Interviewer: How does a nanobody hold on to a helical surface where greasy side chains lie right beside charged ones? That is the problem posed by this site on a tetratricopeptide repeat protein from Bacteroidales.

The target sequence is: MNAPEAIKLLSDYIARNPEDDEAYTLRGLKHFGNGQRALAINDYLEAIRINPESRARLALKSANEILDFYNKDLFNP

The starting nanobody is: EVQLQASGGGLVQAGGSLRLSCAASGRLFIFLEMAWFRQAPGKEREFVTAISDDGGSTSYTDSVKGRFTISRDNAKNTVYLEMNSLKPEDTAVYYCATGFADFSFLLRRPSDYNYWGQGTQVTVSS

Structure prediction before any mutation:
Amino acid sequence: MNAPEAIKLLSDYIARNPEDDEAYTLRGLKHFGNGQRALAINDYLEAIRINPESRARLALKSANEILDFYNKDLFNP
Amino acid sequence: EVQLQASGGGLVQAGGSLRLSCAASGRLFIFLEMAWFRQAPGKEREFVTAISDDGGSTSYTDSVKGRFTISRDNAKNTVYLEMNSLKPEDTAVYYCATGFADFSFLLRRPSDYNYWGQGTQVTVSS
Repeated sequence: MNAPEAIKLLSDYIARNPEDDEAYTLRGLKHFGNGQRALAINDYLEAIRINPESRARLALKSANEILDFYNKDLFNP
Repeated sequence: EVQLQASGGGLVQAGGSLRLSCAASGRLFIFLEMAWFRQAPGKEREFVTAISDDGGSTSYTDSVKGRFTISRDNAKNTVYLEMNSLKPEDTAVYYCATGFADFSFLLRRPSDYNYWGQGTQVTVSS
């Protein structure tokens, strides 16, 4: 299954399961591998909003050093 | 959450064959990359092979290329490892693993995977 197809199926799954943080992490990874960095970051942020301990925190940090600073402010309560 | 169960190990003579299975549960299996690792007594767990979510891409460690074949059946939520021309140095506990990282030809460390099955013992006698 190619990345656009996986993204479509994950989007359908997310529509039915909007609280499943792991699905957002997966869609973010597919977006990132498809060259869609901004969409990947948005999905990682949603996963982290749902679950602060999400593995998406590591993916986000690795994806963008400048946005890591910005996102640390979002995750410092 | 993903649960994995490896099976199909056993005792076989050198030159023989075995087929390992890894049954997965969970709603996201079709989006996951799957891998096999092995651990021999007194050694660290080592990467054996991996397969992409659709089965279109595979990766193998050098020592098993041409002898081992990974495959998956998404309808059955199962990953297979066909092991041919087995050698005594293939003796190990074999583990299947998965994670939410995208498939990568460089994902070789156990720490790159966050869901693990129970191991199945493969013993190859000379």

Designer: It has to cover the nonpolar patches without stranding the charges. Every structure and every effect on binding discussed here is a model's prediction, not a measurement. Numbering runs sequentially along each chain, with no antibody scheme.

At the start, the binder's CDR1 lies against a nonpolar stretch of the target that includes L10, Y13 and L26. The binder's D53 and D102 form salt bridges with the target's K30. Each step changes the template, meaning the best design so far, and is compared with it.

Interviewer: The first step is F100L, in CDR3. What does the phenylalanine touch?

Designer: It rests against the target's E22 and L26. Replacing it brings a predicted loss, and the model cannot place the variant with confidence. Leucine is still hydrophobic but shorter, so it may not reach across the same surface.

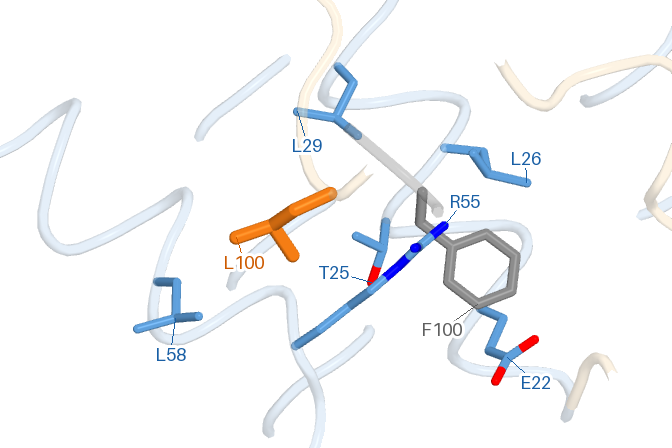
The binder's F100L near target E22, L26 and R55, with the old side chain in gray, the new one in orange and target residues in blue. In every panel, a dashed line is a polar contact in that particular model; a bond that most other predictions lack is treated as absent in the text.

Interviewer: What about L28I/D112S?

Designer: The binder's L28, in CDR1, nestles among target Y13, E22, A23 and L26, while D112 in CDR3 only grazes target R55. The pair is predicted to be severely damaging, and no reliable pose emerges. I suspect the more enclosed position, 28, but this step cannot separate the two.

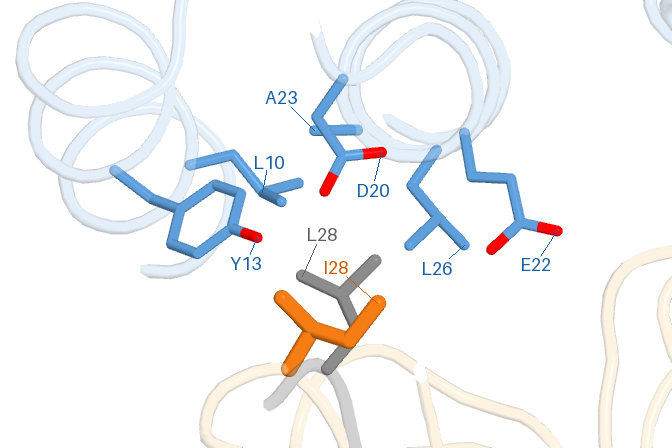
L28I among target Y13, E22, A23 and L26.

Interviewer: Next comes D53E/D54R/D112R/Y115E.

Designer: In CDR2, D53 pairs with target K30 and D54 hydrogen-bonds to the backbone of target M1. In CDR3, D112 brushes R55 and Y115 hydrogen-bonds to E22. The result is a large predicted loss, with the binding geometry unresolved. Charge repulsion could contribute, since the set puts an arginine near the target's R55 and a glutamate near its E22.

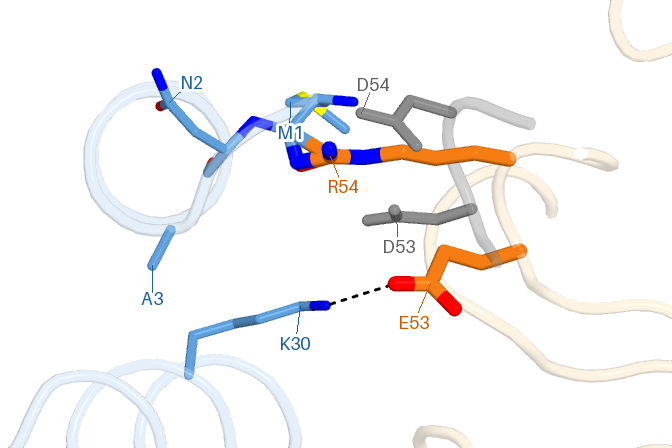
D54R and D53E near target M1, N2, A3 and K30.

Interviewer: And F100L/A101S?

Designer: F100 covers target E22 and L26, and its neighbor A101 just reaches target L29. This is predicted to be damaging, and the placement is uncertain. F100L already loses alone, and the serine evidently does not rescue it.

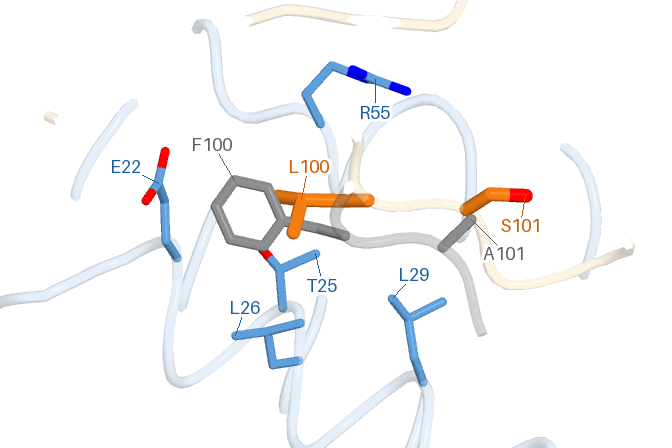
F100L and A101S near target T25, L26 and L29.

Interviewer: What happens with R27V/L28I/F31R/N114G?

Designer: In CDR1, R27 leans on target Y13, L28 sits beside it, and F31 covers target M1, A6, L9 and L10. In CDR3, N114 lies against target R55. Together they give a predicted loss and no trustworthy structure. Arginine seems a poor match for the nonpolar patch under F31, though any of the substitutions could contribute.

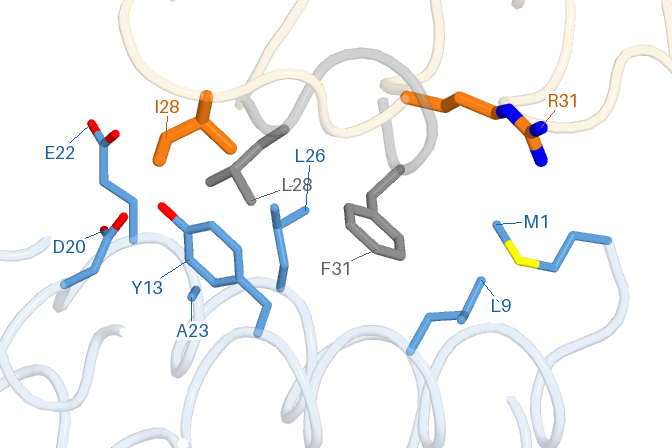
F31R and L28I near target M1, L9, Y13 and L26, with the variant laid onto the template's pose.

Interviewer: Take I30S/F100L.

Designer: The binder's I30, in CDR1, makes only a glancing contact with target M1, and F100 lies over E22 and L26. The combination is predicted to be damaging, with no settled pose. The leucine could account for that, so we learn little about position 30.

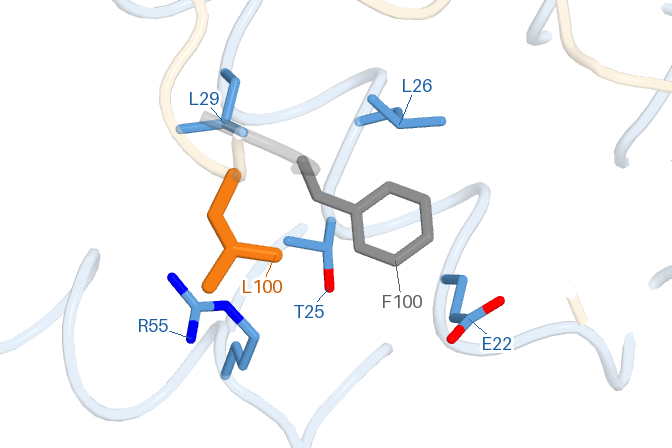
F100L near target E22, L26 and L29, with the variant laid onto the template's pose.

Interviewer: How does D112G do by itself?

Designer: The aspartate scarcely meets target R55. Removing it gives a predicted loss, and the model is unsure where the binder sits. So faint a contact doesn't explain that. Glycine may loosen CDR3, or the acid may help through longer-range attraction.

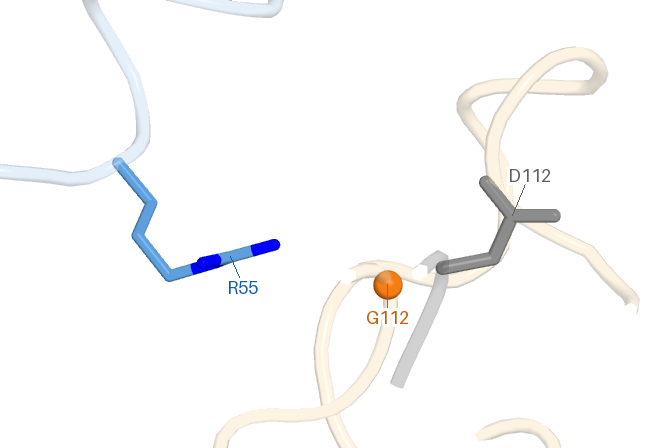
D112G near target R55.

Interviewer: Then there is L28P/F100H.

Designer: Both old side chains touch target E22 and L26, and L28 also reaches Y13 and A23. The pair is predicted to be damaging and yields no dependable complex. Proline constrains the backbone, and histidine is smaller and more polar than phenylalanine, so either could spoil the fit around L26.

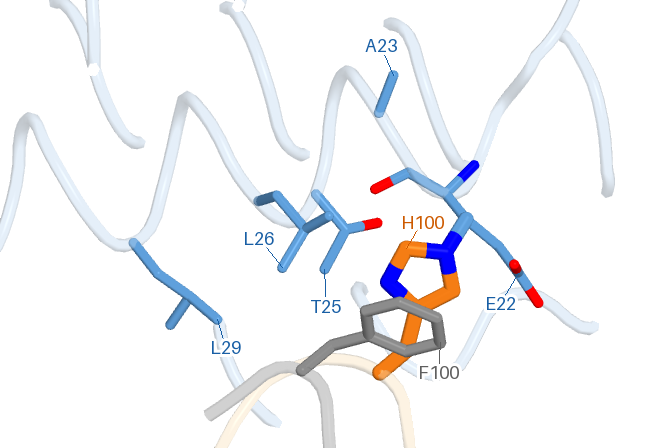
F100H near target E22, T25, L26 and L29.

Interviewer: What does L28I do alone?

Designer: This isolates the leucine lodged among target Y13, E22, A23 and L26. The predicted loss is large, and the pose is left in doubt. Isoleucine has the same atoms but branches closer to the backbone, so shape probably matters here as well as hydrophobicity. This substitution is enough to explain L28I/D112S, although the contacts don't say why R27V/L28I/F31R/N114G suffers less.

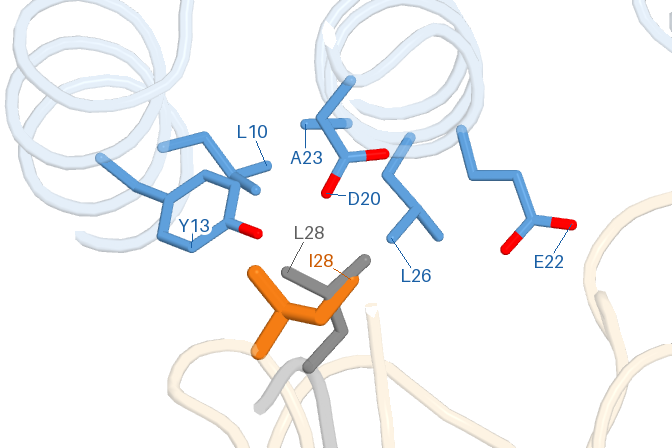
L28I beside target L10, Y13, A23 and L26.

Interviewer: And F31T/N114R?

Designer: F31 spans target M1, A6, L9 and L10, and N114 rests on target R55. The outcome is a predicted loss, without a firm placement. Threonine would leave much of that patch uncovered, and the new arginine would face another positive charge. Either may be responsible.

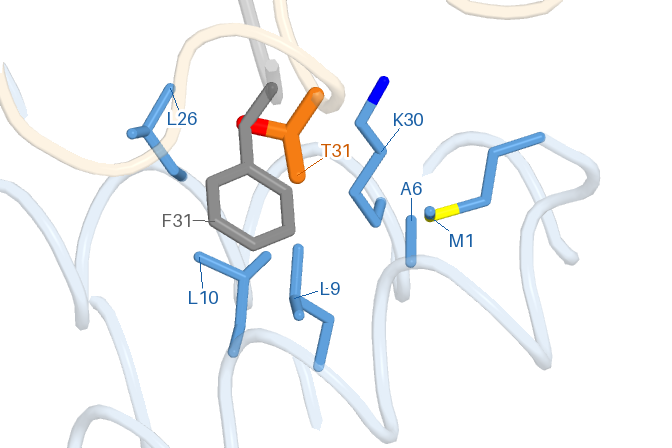
F31T near target M1, A6, L9 and L10.

Interviewer: What about F100D?

Designer: The ring being replaced lies on target E22 and L26. Aspartate is predicted to be damaging, and its contacts cannot be read reliably. A short acid probably covers little of the leucine and is repelled by the glutamate.

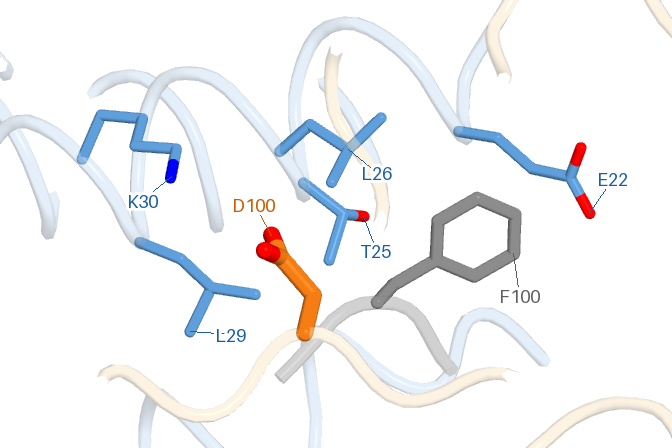
F100D near target E22, T25 and L26, with the variant laid onto the template's pose.

Interviewer: Now L32K, in CDR1.

Designer: The binder's L32 touches target L26. Lysine gives a predicted gain, and this design becomes the template. K32 keeps the L26 contact and adds a salt bridge to target E22, while the binder's R27 picks up contact with target D20. Lysine likely suits this boundary because its carbon chain can lie on the leucine while its charged tip reaches the acid.

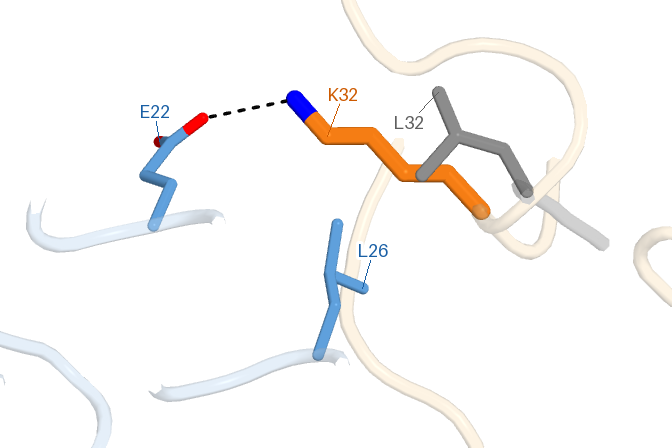
L32K beside target E22 and L26.

Interviewer: With K32 in place, what does F100M/N114D do?

Designer: In this template F100 contacts target E22, T25, L26, L29 and R55, and N114 lies against R55. The pair is predicted to be advantageous, and both substitutions are carried forward. M100 keeps those contacts except L29, and D114 stays against R55 while adding a salt bridge to it. That charge pair is a plausible source of the gain, with the long, flexible methionine standing in for the ring, but neither is tested alone.

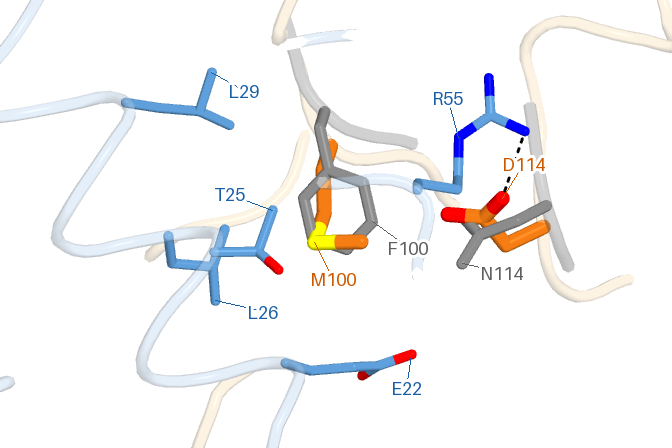
F100M and N114D near target E22, T25, L26 and R55.

Interviewer: The next step is L28G.

Designer: L28 still sits among target Y13, E22, A23 and L26. Glycine is predicted to be very damaging, and no convincing pose is found. Removing the side chain presumably empties that hollow and makes CDR1 floppier.

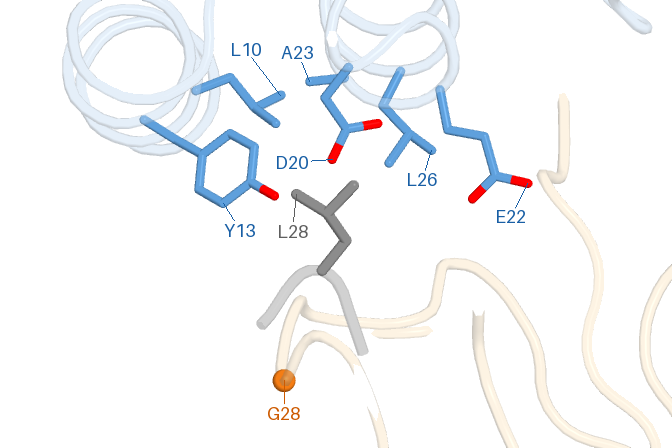
L28G near target Y13, A23 and L26, with the variant laid onto the template's pose.

Interviewer: How about R27Q/K32L/D54V/M100I?

Designer: R27 leans on target Y13, K32 bridges to E22 and touches L26, and D54 now only skims M1. M100 stretches along E22, T25, L26 and R55. The set brings a large predicted loss. Q27 still meets Y13 and V54 rests on M1, but L32 keeps only the L26 contact, and I100 trades the methionine's partners for L29. Undoing the lysine's salt bridge and shortening the reach at 100 are the likeliest causes, in unknown proportion.

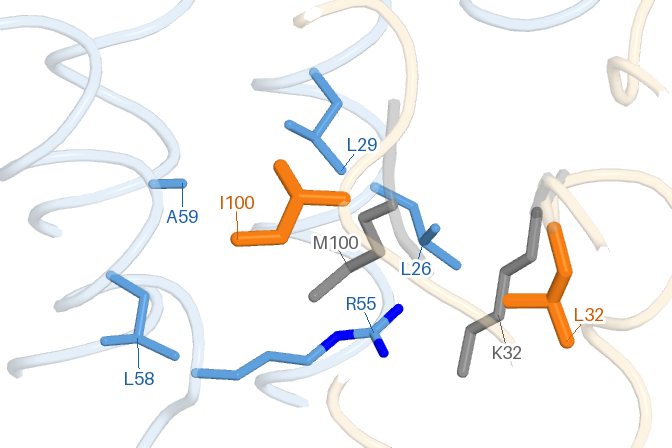
M100I and K32L near target L26, L29 and R55, with the template laid onto the variant's pose.

Interviewer: And D53Y/M100W/F105Y/Y115P?

Designer: D53 holds its salt bridge to target K30, and M100 runs along E22, T25, L26 and R55. F105, in CDR3, has no steady partner, and Y115 lies against E22 and hydrogen-bonds to it. The predicted gain is large, and this becomes the template.

The binder shifts on the target. Y53 hydrogen-bonds to the backbone of target M1, N2 and A3 and lies against M1, A6 and K30. W100 keeps the methionine's contacts, reaches L58, and forms a backbone-to-backbone hydrogen bond with A59. Y105 settles on target F32 and I66, while P115 gives up E22 and hardly touches R55.

Unchanged residues adjust too. The binder's E33 now pairs with target K30, and its F31 makes a backbone hydrogen bond to that lysine. The binder's D102 moves from target L29 to F32, and L28 loses contact with E22. The aromatic side chains probably help by covering more of the target, but no single substitution can take the credit.

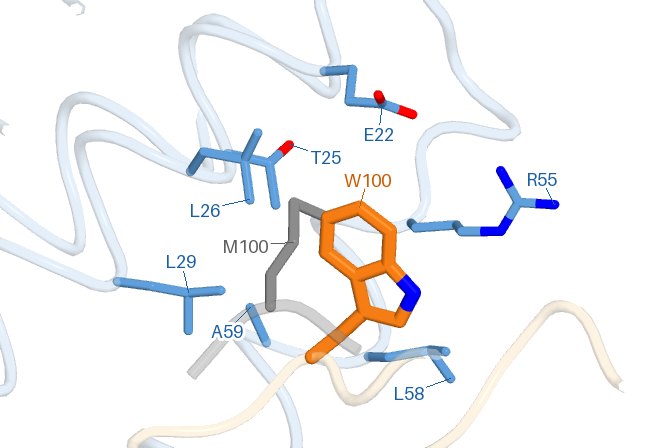
M100W near target L26, R55, L58 and A59, with the previous template laid onto the new pose.

Interviewer: Which design is best overall?

Designer: That one, which carries L32K/D53Y/M100W/F105Y/N114D/Y115P along its path, with tryptophan standing where the start has F100. It has a confidently modelled interface and a large predicted gain over the start.

Its sequence is: EVQLQASGGGLVQAGGSLRLSCAASGRLFIFKEMAWFRQAPGKEREFVTAISYDGGSTSYTDSVKGRFTISRDNAKNTVYLEMNSLKPEDTAVYYCATGWADFSYLLRRPSDYDPWGQGTQVTVSS

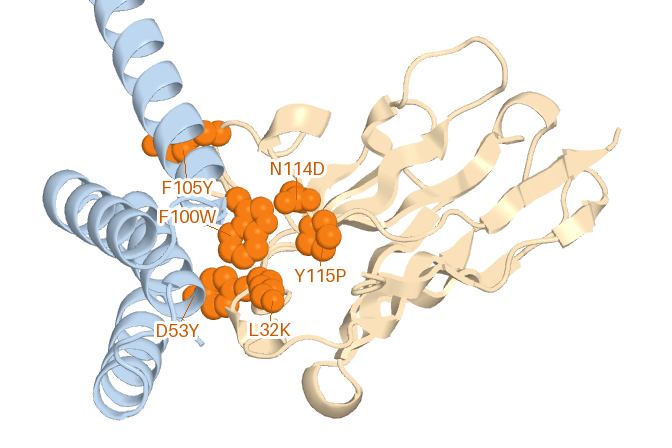
The whole final complex, with the target in pale blue, the binder in pale orange and side chains that differ from the start as orange spheres.

Interviewer: So what does this target want from a binder?

Designer: The predictions favor a nonpolar center with matched charges around it. In CDR1, they favor leucine at 28 against target Y13, A23 and L26, and lysine at 32 to touch L26 while pairing with E22. The best design also keeps F31 over the target's A6, L9 and L10. Position 100 appears to need a long or broad, mostly nonpolar side chain that reaches from L26 toward R55.

Around that center, the best design uses tyrosine at 53 by the target's N-terminus and at 105 on its F32 and I66. The binder's E33, D114 and R109 meet the target's K30, R55 and E65, respectively. The support for these positions comes from combined substitutions or from modelled contacts alone.

The predictions disfavor isoleucine or glycine at 28, leucine or aspartate at 100, and glycine at 112. More tentatively, they argue against small or charged replacements for F31, and against placing a like charge beside the target's E22 or R55.